# A minibinder against a small *Bacillus thuringiensis* protein

The starting design is a 79-residue minibinder with a long N-terminal loop and two helices. Modelling finds no reliable placement for it on its target, an uncharacterized 13.4 kDa protein from *Bacillus thuringiensis*.

Target sequence: MMAIFISIVLVVSFVLFNRVQAKKSIYNYIARQGIQESQLKYIDFHKDFKMGGYWLAVYVEGENPDIYYEYSYQDKKVNFQAYFNSEKAIKKKMWGGSGLTEIEMKKLKYPPLQ

Starting binder: NDFEGYPGLKPEDEPKTPEEIELFARLDELSEAIDELADFIVDHPEEVTPEDIERLNELIAEYARYKRMYDEAVARGQQ

This is the structural model for those sequences.
Amino acid sequence: MMAIFISIVLVVSFVLFNRVQAKKSIYNYIARQGIQESQLKYIDFHKDFKMGGYWLAVYVEGENPDIYYEYSYQDKKVNFQAYFNSEKAIKKKMWGGSGLTEIEMKKLKYPPLQ
Amino acid sequence: NDFEGYPGLKPEDEPKTPEEIELFARLDELSEAIDELADFIVDHPEEVTPEDIERLNELIAEYARYKRMYDEAVARGQQ
């Protein structure tokens, strides 16, 4: 009984901790780009069940309405990629579209960190 | 049955067979339930009950079960 309870607590704590760390890491990256939380629209945050980690898609107010920002957190690292999709699709959280090139990414209102 | 895609999932990683698609849908539902309950526990710790913790553990266990079923289905589809 005690060993089973301890195991449940450890498993639940591990999941909660990982989720908190992922969210903090992604939001820290966003803040370091100079983006305020009030600018984040249509936020969609999910566990990446295939790769094991977390994924966040968002429209940043002030950016081109046909561009959305995607962040992934895996192996304690945040990766940022922007995508072209229609404004209509983005407003409906119908992500996808085509990824921006490195040159296009540098021209974003909020470009990738170094 | 055409798979409509999933945010952050690359085309090469998409479920291919009807069995894989159904299991993927179950994993997605469980992931969302886990996310919602985890957010509640983190954001409102003073309102959390032992039942909430047990429910989260049940969801995690069920997710693990469906993940094994999904991985097995992927392996069968490659033969």

All structures here are predicted, and the binding outcomes are computed from them rather than measured. Mutations always belong to the binder.

## A38→E/I60→L

This pair leaves predicted affinity about as it is. It adds a carboxylate to the first helix and reshapes a hydrophobic side chain on the second, but the binder's placement remains uncertain. Neither mutation is kept.

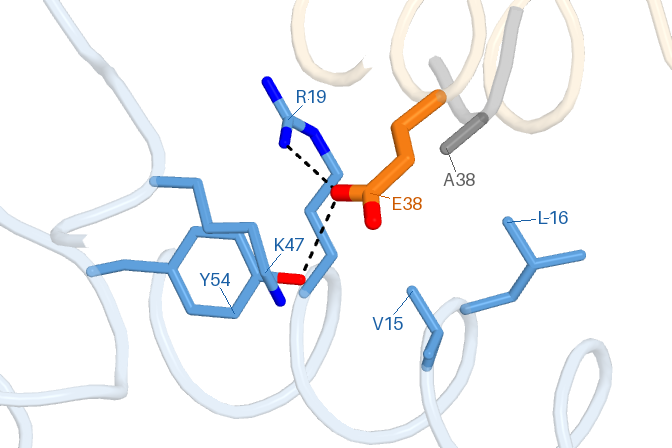
A38→E with target L16, R19, K47 and Y54, showing the old side chain in gray, the new in orange and target residues in blue. Each close-up shows one of several predicted models, with close polar atoms joined by dashes; the text follows the consensus of the predictions, so the two can differ.

## K10→G

This variant is predicted to engage the target less strongly than the start. Glycine removes a positive charge and may loosen the loop, though there are no dependable contacts to explain the loss.

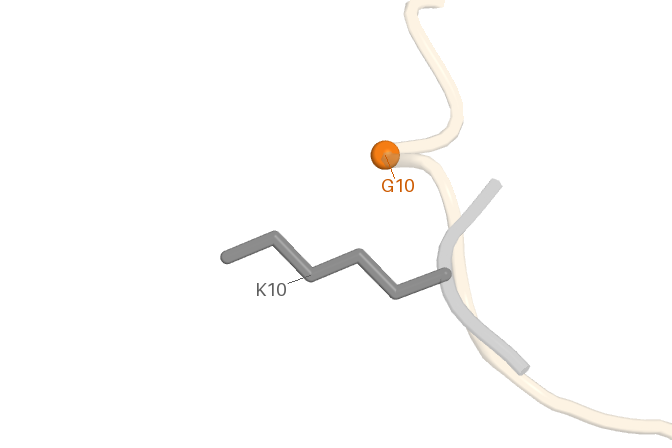
K10→G, with the old binder overlaid on the new pose and no target residue near enough to draw.

## F3→I

Modelled binding is reduced after F3→I. An aromatic ring in the loop gives way to a smaller, branched side chain; without a settled binding mode, the cause stays open.

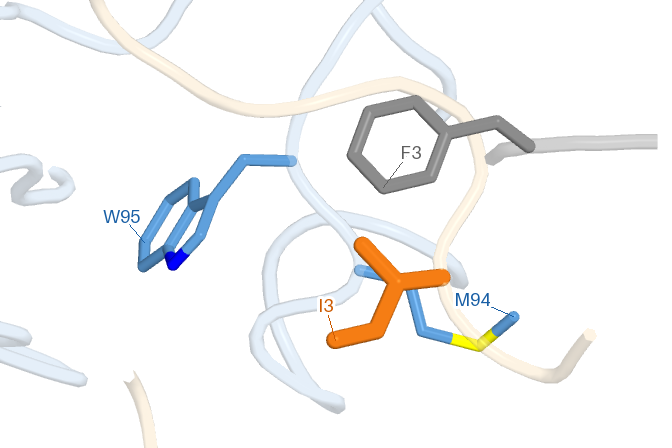
F3→I with target M94 and W95, the old binder overlaid on the new pose.

## L56→V/I60→L/Y63→V

These mutations weaken predicted affinity. All lie on the second helix, and two introduce valine, which is smaller and a poor helix former. Either property could matter, but the complex is too uncertain to tell.

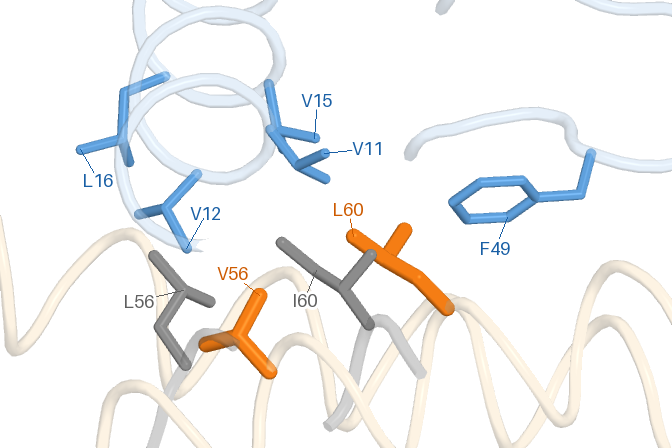
L56→V and I60→L with target V11, V12, V15, L16 and F49.

## Y63→I

The Y63→I variant is expected to bind less strongly than the start. The second helix exchanges a phenol ring for a β-branched side chain, and again no trustworthy interface accounts for the result.

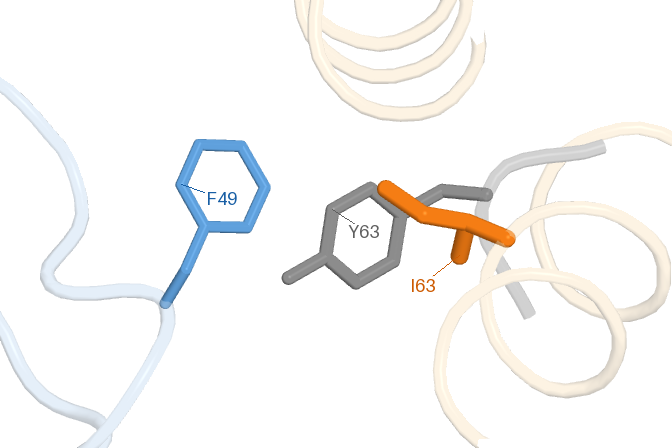
Y63→I with target F49.

## G8→M/L56→Y

Computed binding falls after this pair. It adds bulk to the loop and second helix without settling the binder's placement, and the two effects cannot be separated. The start remains the best design so far.

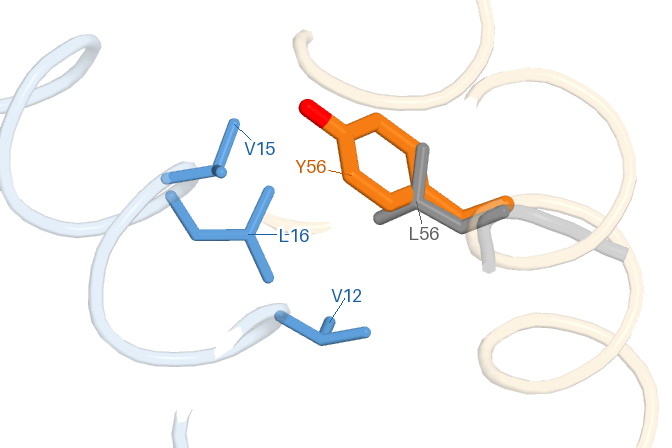
L56→Y with target V12, V15 and L16.

## A38→E/V42→I

These first-helix mutations improve predicted affinity, and both are carried forward. The binder now takes a well-defined position. Its E38 lies against target L16 and R19, forms salt bridges with R19 and K47, and hydrogen-bonds to Y54. One turn along, binder I42 rests on target L16, R19 and V20.

Glutamate suits a site between two basic groups, while isoleucine can cover the neighbouring hydrocarbon surface. Since A38→E brought no gain alongside I60→L, either I42 contributes or L60 had cancelled a benefit.

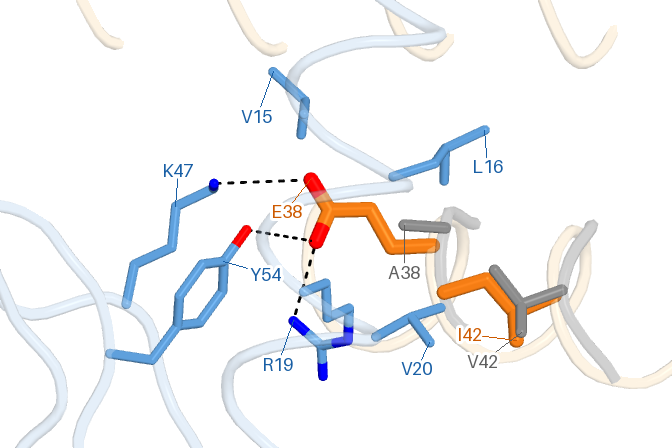
A38→E and V42→I with target L16, R19, V20, K47 and Y54.

## D13→S/D35→R/E38→V

This variant is predicted to engage the target far less strongly than the best design so far, and its placement becomes unreliable. It removes three salt-bridging acids: D13 in the loop paired with target K50, D35 on the first helix with target R19, and E38 with target R19 and K47. Lost charge pairing is a likely cause, perhaps compounded by repulsion of the new arginine.

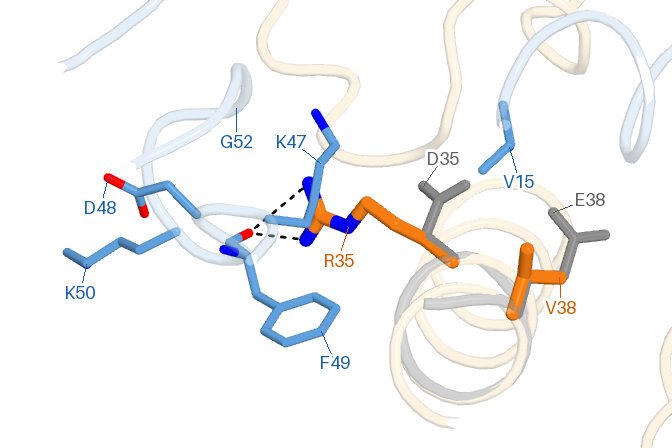
D35→R and E38→V with target V15, K47, D48, F49 and K50, the old binder overlaid on the new pose.

## S31→A/E38→A/I60→L

Modelled binding drops sharply after these mutations, and no clear binding mode survives. Previously, binder S31 touched target F49 and binder I60 touched target V15. Losing E38's salt bridges and hydrogen bond is a plausible cause, although it is not isolated. I42 is still present and does not rescue the variant.

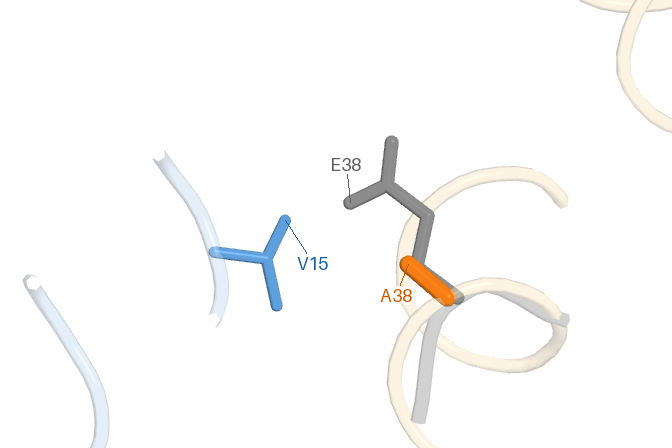
E38→A with target V15, the old binder overlaid on the new pose.

## P7→M/S31→E/E38→M

This combination weakens predicted affinity, and the binder shifts. In the loop, P7 lay against target W55, A57, Y68, E70 and W95, whereas M7 meets H46 and W55. Binder E31 gains a salt bridge to target K50 and a hydrogen bond to the F49 backbone. Binder M38 covers target V15, L16 and R19 but cannot pair with charges. The new contacts apparently fail to repay those lost.

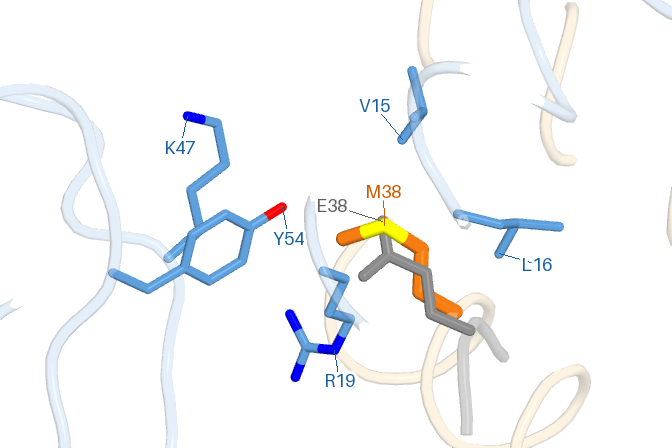
E38→M with target V15, L16, R19, K47 and Y54.

## Y63→L

The Y63→L variant is predicted to engage the target far more strongly, and becomes the best design so far. On the second helix, tyrosine contacted target F49; leucine reaches both F49 and K47. The gain comes despite lost loop contacts, from binder Y6 to target W55 and from binder D13 to target K50.

Leucine probably fits better against the aromatic ring and lysine's hydrocarbon stem. Isoleucine here was unfavorable, so branching may matter, although that test used the starting design, without E38 and I42.

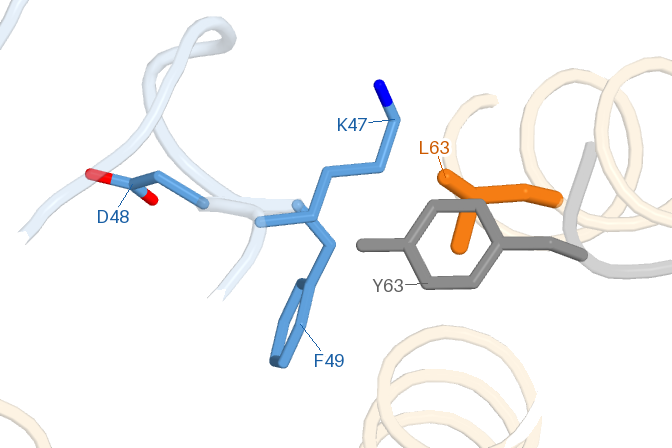
Y63→L with target K47, D48 and F49.

## I41→M/I53→V/N57→A

Computed binding is essentially unchanged after these mutations, and the variant is set aside. On the first helix, M41 keeps isoleucine's contact with target L16. On the second, V53 adds target V9 to the existing V12 contact, while A57 only grazes target I8 and V12, where asparagine rested on I8. The binder shifts, its K10 pairing with target E70 as its L56 leaves target L16, so gains and losses may cancel.

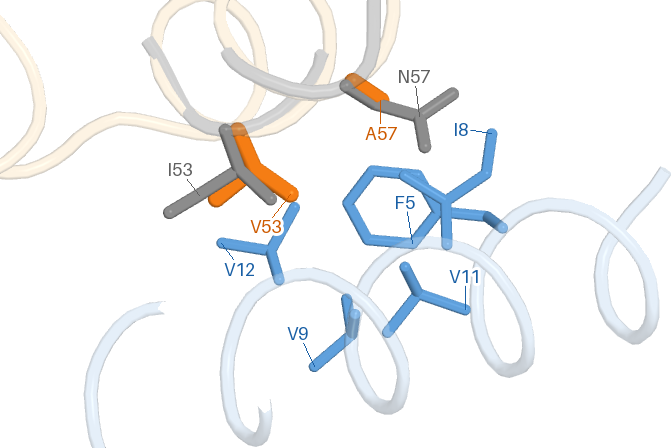
I53→V and N57→A with target F5, I8, V9 and V12.

## I41→M/E54→L/N57→A

This set improves predicted affinity, and all three mutations are kept. On the second helix, E54 touched target F5; L54 covers both F5 and I8, replacing a charge beside a nonpolar surface. Binder M41 again meets target L16, A57 makes only glancing contact, and D13 regains its salt bridge to target K50.

The preceding variant shared M41 and A57, which points to L54 as the useful change, though retaining I53 may also count.

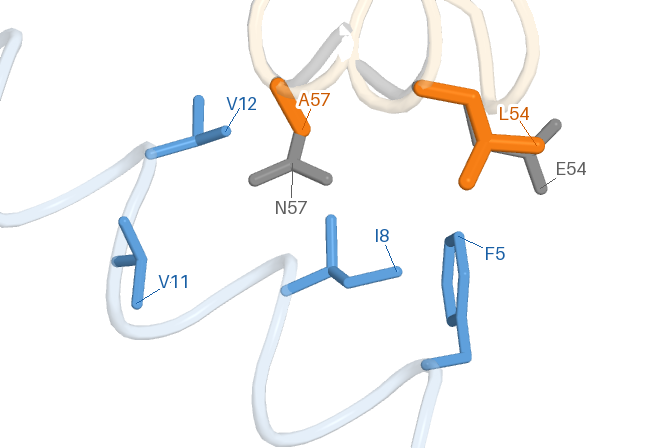
E54→L and N57→A with target F5, I8, V11 and V12.

## D2→A/P7→I

This loop variant is expected to bind about as strongly as the best design so far, and is not adopted. Position 2 has no persistent contact before or after. Binder I7 keeps proline's contacts with target W55, E70 and W95 and adds A57, Y68 and Y83. The broader footprint may be offset by the loss of proline's rigidity or of D13's packing against target K50.

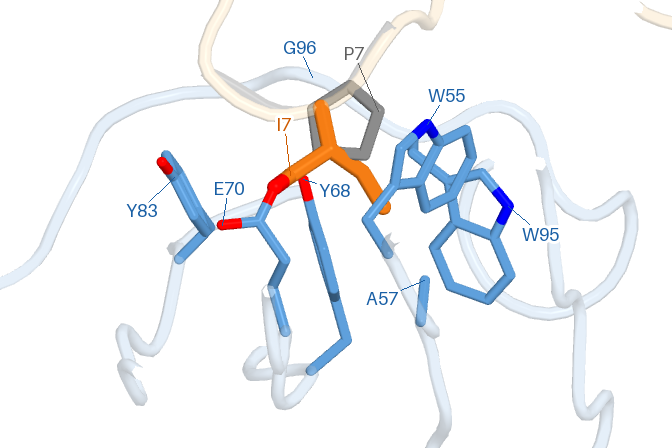
P7→I with target W55, A57, Y68, E70, Y83 and W95.

## D2→P/Y6→F

Modelled binding stays about level after these loop mutations, and neither is kept. P2 finds no lasting partner, while F6 lies on target F49 as tyrosine did, suggesting that the hydroxyl is dispensable. The loop backbone gains hydrogen bonds to target G96 and E70, but binder D13 loses its salt bridge.

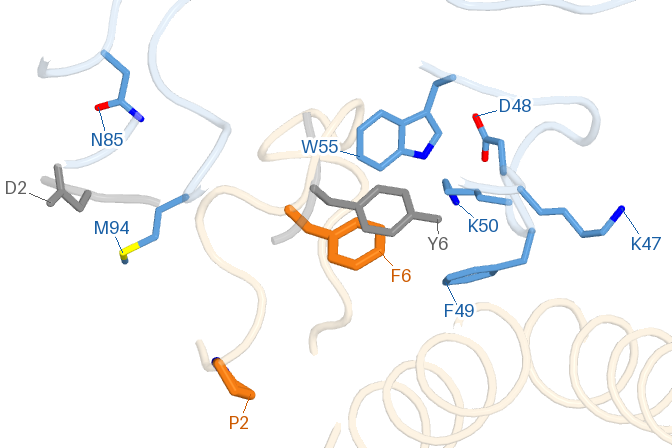
D2→P and Y6→F with target residues including F49, K50, W55 and M94.

## G5→R/D39→E

This pair leaves predicted affinity roughly where it was and is not carried forward. In the loop, G5 only brushed target W55 and W95; R5 hydrogen-bonds to target H46 and rests on M94. On the first helix, E39 preserves aspartate's salt bridges to target R19 and K23. Binder D13 lets go of target K50 and D35 loses packing against target R19, possibly balancing the gains.

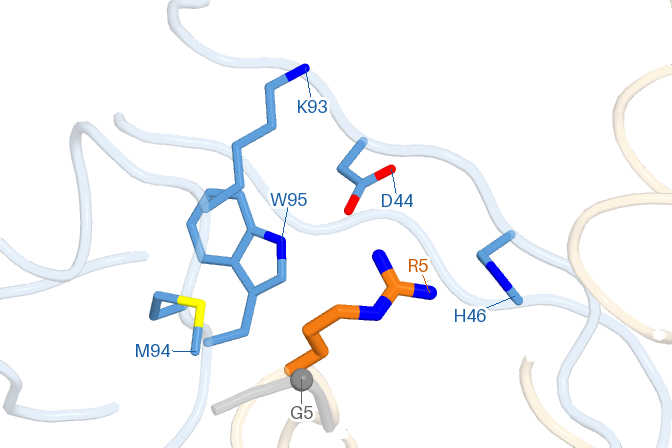
G5→R with target D44, H46, K93, M94 and W95.

## The resulting design and what the target wants

The best design overall carries A38→E/I41→M/V42→I/E54→L/N57→A/Y63→L. It has a confidently modelled interface and is predicted to bind far better than the start.

Final binder: NDFEGYPGLKPEDEPKTPEEIELFARLDELSEAIDELEDFMIDHPEEVTPEDILRLAELIAELARYKRMYDEAVARGQQ

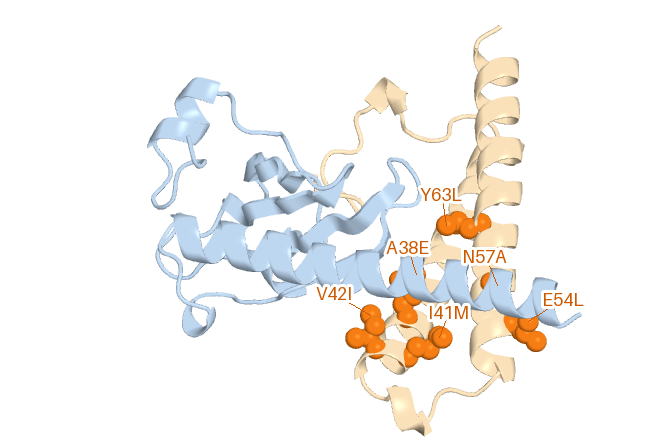
The whole final complex, with the target pale blue, the binder pale orange and side chains that differ from the start as orange spheres.

The predictions favor acids on the binder's first helix: D35, E38 and D39 together meet target R19, K23 and K47, with hydrogen bonds to H46 and Y54. Every variant that replaced E38 fared worse, though each carried other mutations too.

They also favor nonpolar side chains along the target's helix: binder M41 and I42 against L16, I53 against V9 and V12, L54 against F5 and I8, and I60 against V15. Target F49 gathers binder Y6, F24, L27, S31 and L63, and leucine at 63 is the one substitution shown to bring a large predicted gain by itself.

The predictions argue against stripping the acids or introducing positive charge among them, and they show no net reward for bulkier side chains in the N-terminal loop, even where these add contacts.